# Recognition of a bacterial carrier domain-containing protein by an antibody Fv

The target was a bacterial carrier domain-containing protein: MEQKIIGIILHEVSELNEQLDHKVAIENGENAGLYGLTGVLDSLGLVTLIVAVEQAIEDELGLAISLADERAMSQKNSPFRTIGTLADYIVKVSQEEA

The starting Fv, with heavy (HC) and light (LC) chains each numbered sequentially, was: VH: QVQLQESGPGLVKPSETLSLTCTVSGGSISEGIYLWGWIRQPPGKGLEWIGSIIVRIRTAYNPSLKSRVTISVDTSKNQFSLKMNSMTAADTAVYYCARLVLVGRSGGGLGSHHDGAYWGQGTLVTVSS VL: QSALTQPPSVSGAPGQRVAISCTGSSADIEELDEVHWYQQLPRTAPKLLIYGNSNRPSGVPDRFSGSQSGTSASLVITGLQPEDEADYFCQSHLFFPIIKVFGTGTKVTVL

All structures and binding effects described here were computed, not measured.

## 1. LC Glu31Asp

LC Glu31, in CDR-L1, lay against target Leu37 and made a backbone hydrogen bond to target Gln75. Its replacement by aspartate was predicted to make the Fv bind no differently.

The shorter residue kept the Leu37 contact but lost the hydrogen bond, and LC Asp28 and LC Glu30 also lost their bonds to Gln75. Either these mattered little or new contacts elsewhere compensated. The starting design remained the running best.

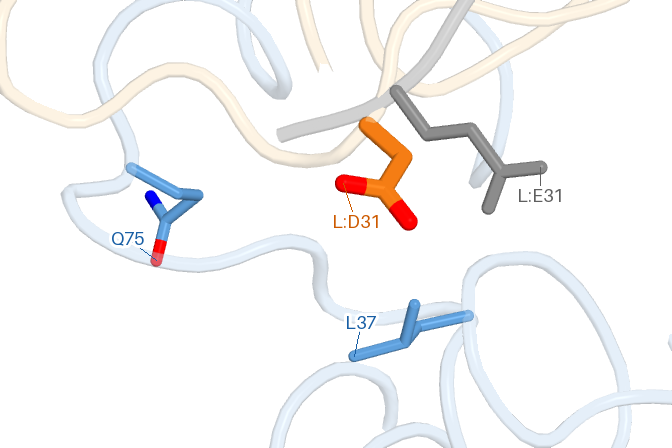
LC Glu31Asp is shown beside target Leu37 and Gln75, with the old side chain gray, the new one orange and target residues blue. Dashes in these pictures mark polar contacts in a single prediction; a bond that most other predictions lack is treated as absent in the text.

## 2. LC Phe96Trp

LC Phe96, in CDR-L3, touched target Leu46 and Phe80. The tryptophan variant's predicted grip was about as tight as before.

The larger ring also reached target Val47, Ile50 and Ala68, and hydrogen-bonded to the Ala68 backbone. This hydrophobic patch seemed to have room to spare, though the loss of two CDR-L1 bonds to target Gln75 may have offset any gain. The replacement was not kept.

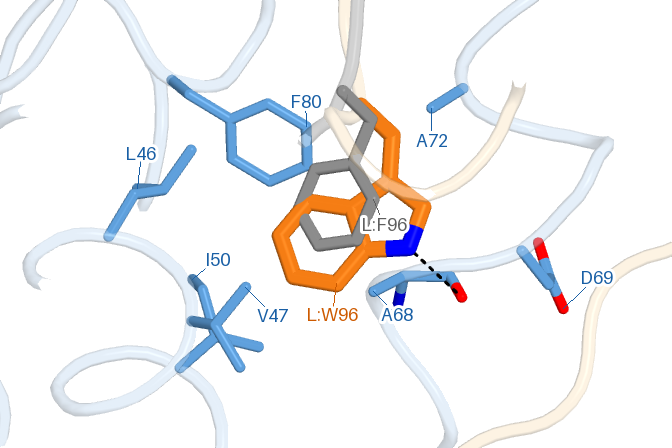
LC Phe96Trp is shown among target Leu46, Val47, Ile50, Ala68 and Phe80.

## 3. HC Gly104Phe

HC Gly104, in CDR-H3, only grazed target Asp42 and Leu44. When phenylalanine was modeled there, the complex was destabilized.

The ring settled against target Leu44. The same two CDR-L1 bonds disappeared, but their loss had been tolerated twice already. More probably, the loop needed glycine's small size or backbone freedom. Glycine was retained.

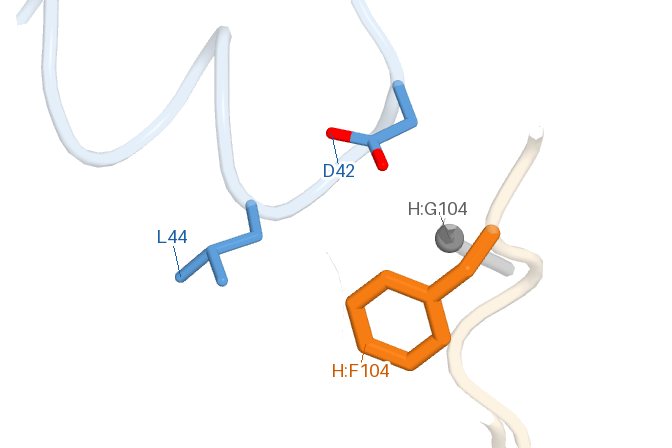
HC Gly104Phe is shown near target Asp42 and Leu44, with the old binder superimposed on the new pose.

## 4. HC Gly104Pro and LC Ile29Leu

Proline replaced the same glycine beside target Asp42 and Leu44, while leucine replaced LC Ile29, which brushed target Gln75 from CDR-L1. The pair was predicted to weaken binding.

Proline made only glycine's marginal contacts, and leucine had no lasting partner. Proline restricts the backbone and may have denied the loop a favorable shape, although the two effects were not separated. Neither replacement was kept.

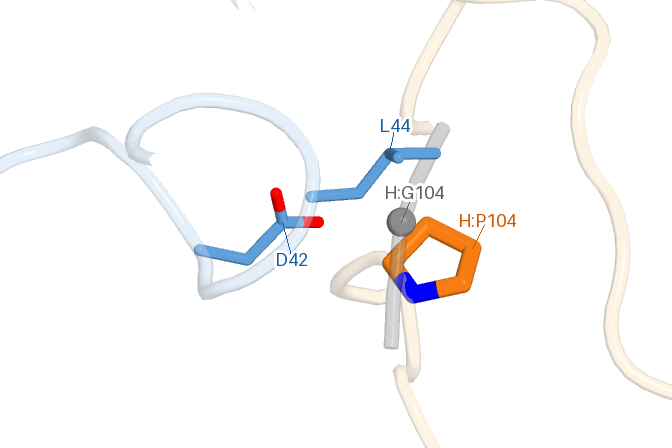
HC Gly104Pro is shown with target Asp42 and Leu44.

## 5. HC Val103Asn

The backbone of HC Val103, in CDR-H3, hydrogen-bonded to those of target Ser43 and Leu44. With asparagine there, the Fv was predicted to bind about equally well.

Both bonds gave way to faint contact, while HC Leu110 met target Thr48. The contacts did not clearly explain why this cost so little. The running best was unchanged.

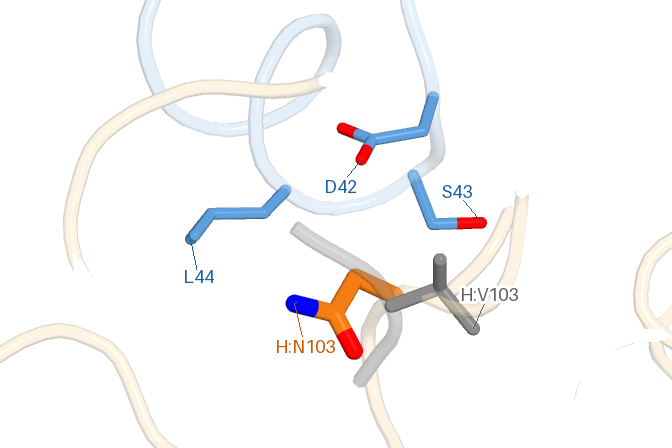
HC Val103Asn is shown beside target Asp42, Ser43 and Leu44.

## 6. LC Asp28Glu and LC Phe96Tyr

LC Asp28, in CDR-L1, touched target Ser74 and shared a backbone hydrogen bond with Gln75, while LC Phe96 lay against target Leu46 and Phe80. The double variant's computed grip was neither tighter nor looser.

Glutamate added a hydrogen bond to target Ser74, and tyrosine exchanged target Leu46 for Asp69. Surface hydrogen bonds compete with water, which may explain the lack of gain. Both replacements were set aside.

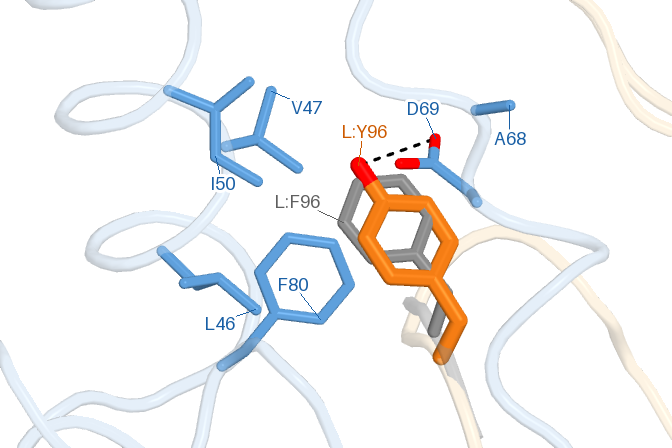
LC Phe96Tyr is shown with target residues including Leu46, Asp69 and Phe80.

## 7. HC Tyr61Val and HC Arg105Asn

HC Tyr61, in CDR-H2, skimmed target Glu70, and HC Arg105, in CDR-H3, made a backbone hydrogen bond to target Asp42. When both replacements were modeled, the complex was essentially unaffected.

Valine remained peripheral, and asparagine preserved the bond, suggesting that neither original side chain contributed much. The pair was not carried forward.

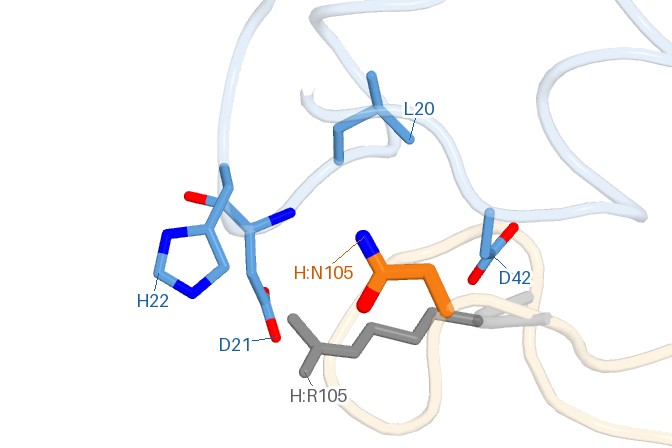
HC Arg105Asn is shown near target Leu20, Asp21, His22 and Asp42.

## 8. HC Ile57His and HC Val103Ala

HC Ile57, in CDR-H2, rested on the target helix at Val51, and HC Val103 bonded to the backbone of target Ser43 and Leu44. Their replacements were expected to leave binding much as it was.

Histidine still touched target Val51. Alanine disengaged, but neighboring HC Leu102 formed a backbone bond with target Leu44, perhaps standing in for it. The starting design stayed the running best.

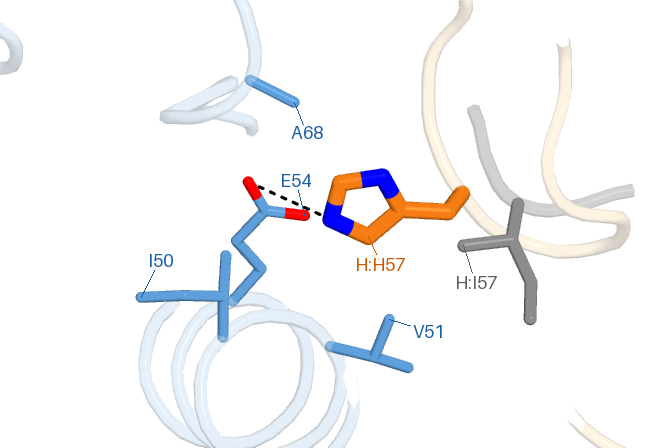
HC Ile57His is shown with target Ile50, Val51, Glu54 and Ala68.

## 9. HC Gly107Leu

HC Gly107, in CDR-H3, had no persistent contact with the target. Leucine in its place was predicted to make the Fv bind better.

The new side chain lay against target Leu20, Leu44 and Gly45, and HC Ser106 gained backbone hydrogen bonds to target Asp21 and Asp42. Leucine probably buried an unused hydrophobic patch and steadied the adjoining loop. This variant became the running best.

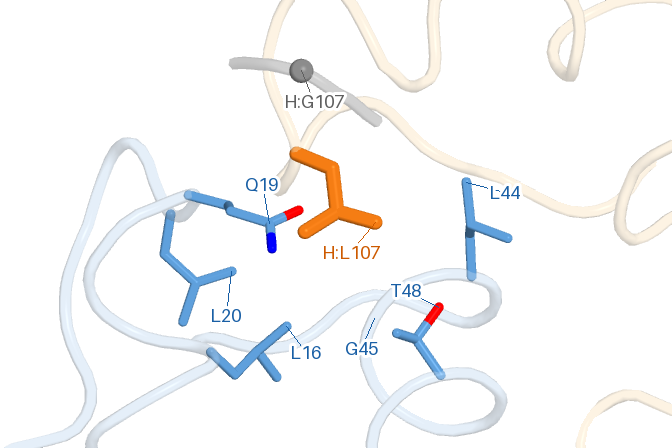
HC Gly107Leu is shown near target Leu20, Leu44 and Gly45, with the old binder superimposed on the new pose.

## 10. HC Gly104Val and LC Glu34Val

HC Gly104 lightly touched target Asp42 and Leu44, while LC Glu34, in CDR-L1, hydrogen-bonded to both the side chain and backbone of target Ser43. With valine at both positions, the predicted grip was far looser than that of the running best.

Neither valine held a contact, and the Fv shifted on the target. Valine's side chain cannot accept hydrogen bonds, so a lost polar anchor may have compounded the cost of replacing glycine, though their shares were unresolved. Both replacements were discarded.

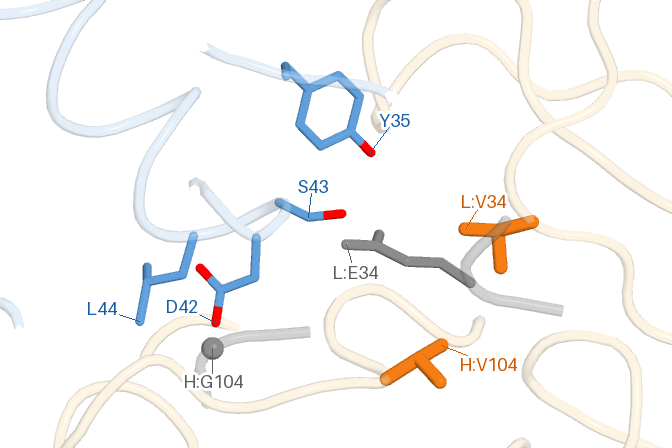
LC Glu34Val and HC Gly104Val are shown with target Tyr35, Asp42, Ser43 and Leu44.

## 11. LC Phe95Leu

In the running best, LC Phe95 of CDR-L3 touched target Ala72 and Met73. When leucine was modeled, the stability of the complex hardly changed.

Leucine kept target Met73 and traded Ala72 for Ser78. Hydrophobic bulk apparently sufficed without an aromatic ring. Phenylalanine was retained.

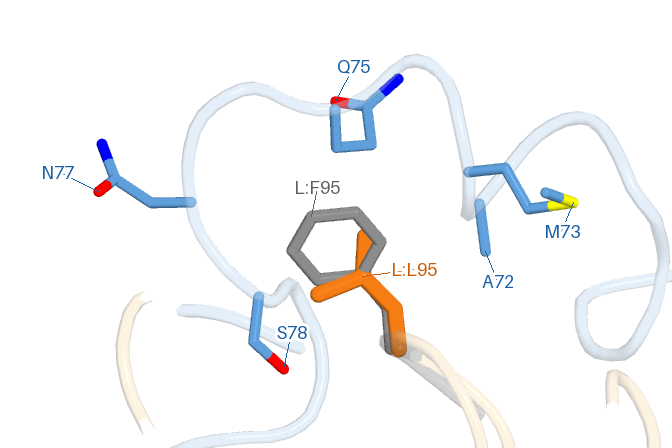
LC Phe95Leu is shown beside target Ala72, Met73 and Ser78.

## 12. HC Gly104Gln and LC Phe96Tyr

HC Gly104 bordered target Asp42 and Leu44, and LC Phe96 now touched target Leu46, Ala68 and Phe80. Replacing both was predicted to weaken binding greatly.

Glutamine met target Leu44 and tyrosine added target Val47 and Ile50, but HC Ser106 lost a hydrogen bond to target Asp42 and HC His114 left target Leu44. Since the tyrosine had been tolerated in variant 6, albeit in another background, disturbance of CDR-H3 was the likelier cause. Neither replacement was kept.

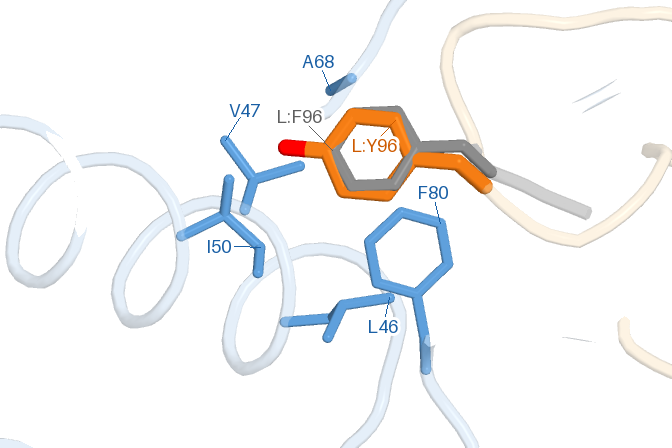
LC Phe96Tyr is shown among target Leu46, Val47, Ile50, Ala68 and Phe80.

## 13. HC Ser106Asn and LC Ile99Phe

HC Ser106, in CDR-H3, hydrogen-bonded to target Asp21 and Asp42, while LC Ile99, in CDR-L3, scarcely reached target Asp69 and Glu70. Together, the replacements were predicted to make the Fv bind better.

Asparagine, whose amide both donates and accepts hydrogen bonds, engaged the target backbone at Asp21, His22 and Val40. Phenylalanine spread across target Ala68, Asp69, Glu70 and Met73. The polar network, the broader packing or both could have supplied the gain. Both replacements entered the running best.

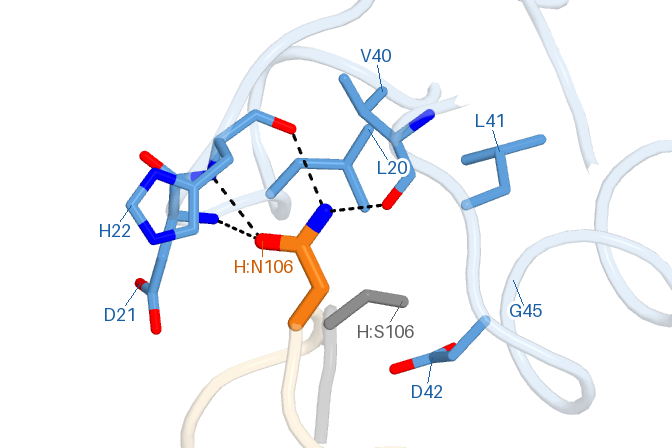
HC Ser106Asn is shown with target Leu20, Asp21, His22, Val40 and Asp42.

## 14. HC Gly108Arg and LC Asp33Ile

HC Gly108, in CDR-H3, made glancing contact with target Gln19 and Asp21, and LC Asp33, in CDR-L1, had no regular partner. The two replacements were expected to improve binding.

Arginine formed a salt bridge with target Asp21 and hydrogen bonds to the backbone of Glu18, Gln19 and Leu20, though it approached the positive charge of target Lys23. Isoleucine covered target Tyr35 and Gly36. Engaging two nearly idle positions plausibly outweighed that repulsion, but neither was tested alone. Both replacements were carried forward.

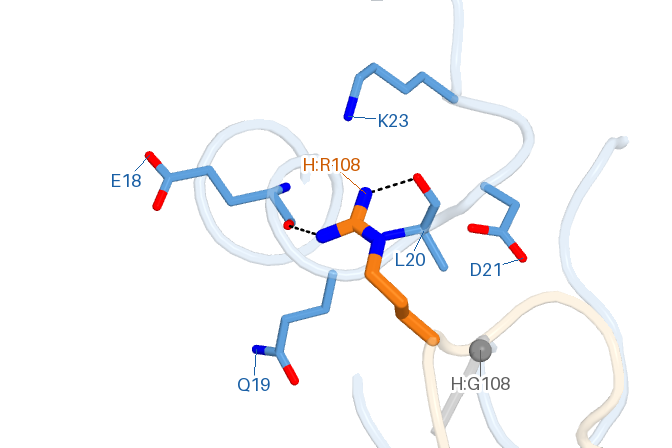
HC Gly108Arg is shown near target Glu18, Gln19, Leu20, Asp21 and Lys23.

## 15. HC Asn106Gly and LC Phe95Tyr

HC Asn106 hydrogen-bonded to target Asp21, His22, Val40 and Asp42, and LC Phe95 now touched target Met73, Gln75, Asn77, Ser78 and Phe80. The variant's computed grip roughly matched that of the running best.

Glycine kept only the backbone bonds to target Asp21 and Asp42, while tyrosine bonded to the backbone of target Gln75 and Lys76. Gain may have balanced loss, or the asparagine side chain may have mattered less than its contacts implied. The pair was not adopted.

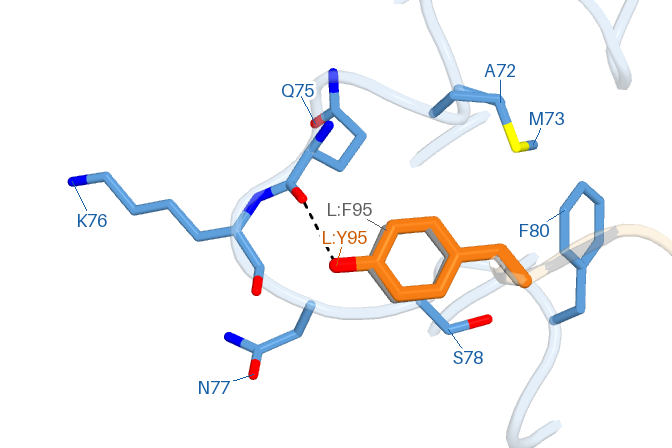
LC Phe95Tyr is shown with target Met73, Gln75, Lys76, Asn77, Ser78 and Phe80.

## The final design and the target's preferences

The best design overall was variant 14, carrying HC Ser106Asn, HC Gly107Leu, HC Gly108Arg, LC Asp33Ile and LC Ile99Phe. It was predicted to bind far better than the starting Fv, and its interface was modeled with confidence.

Its sequence was: VH: QVQLQESGPGLVKPSETLSLTCTVSGGSISEGIYLWGWIRQPPGKGLEWIGSIIVRIRTAYNPSLKSRVTISVDTSKNQFSLKMNSMTAADTAVYYCARLVLVGRNLRGLGSHHDGAYWGQGTLVTVSS VL: QSALTQPPSVSGAPGQRVAISCTGSSADIEELIEVHWYQQLPRTAPKLLIYGNSNRPSGVPDRFSGSQSGTSASLVITGLQPEDEADYFCQSHLFFPIFKVFGTGTKVTVL

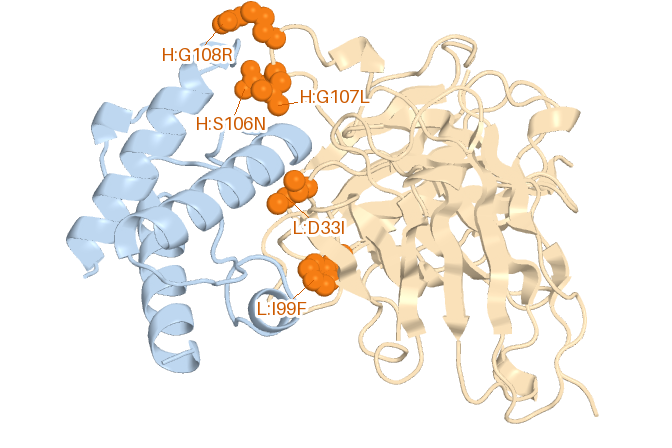
The final complex is shown with the target pale blue, the binder pale orange and side chains that differ from the start as orange spheres.

The predictions favored hydrophobic cover along the target helix from Leu44 to Val51, with polar anchoring at target Asp42 and Ser43. Leucine at HC 107, bridging target Leu20 and Leu44, was the only gain traced to a single replacement. Asparagine at HC 106 against the target backbone was favored jointly with phenylalanine at LC 99 near target Met73. So was arginine at HC 108 beside target Asp21, jointly with isoleucine at LC 33 on target Tyr35.

LC 96 accepted each aromatic residue in at least one variant, and LC 95 accepted aromatic or aliphatic bulk, but extra contacts alone did not ensure stronger predicted binding. The predictions favored keeping glycine at HC 104, since every variant that replaced it fared worse despite its sparse contacts. Less conclusively, they argued against a nonpolar residue at LC 34, where glutamate held target Ser43.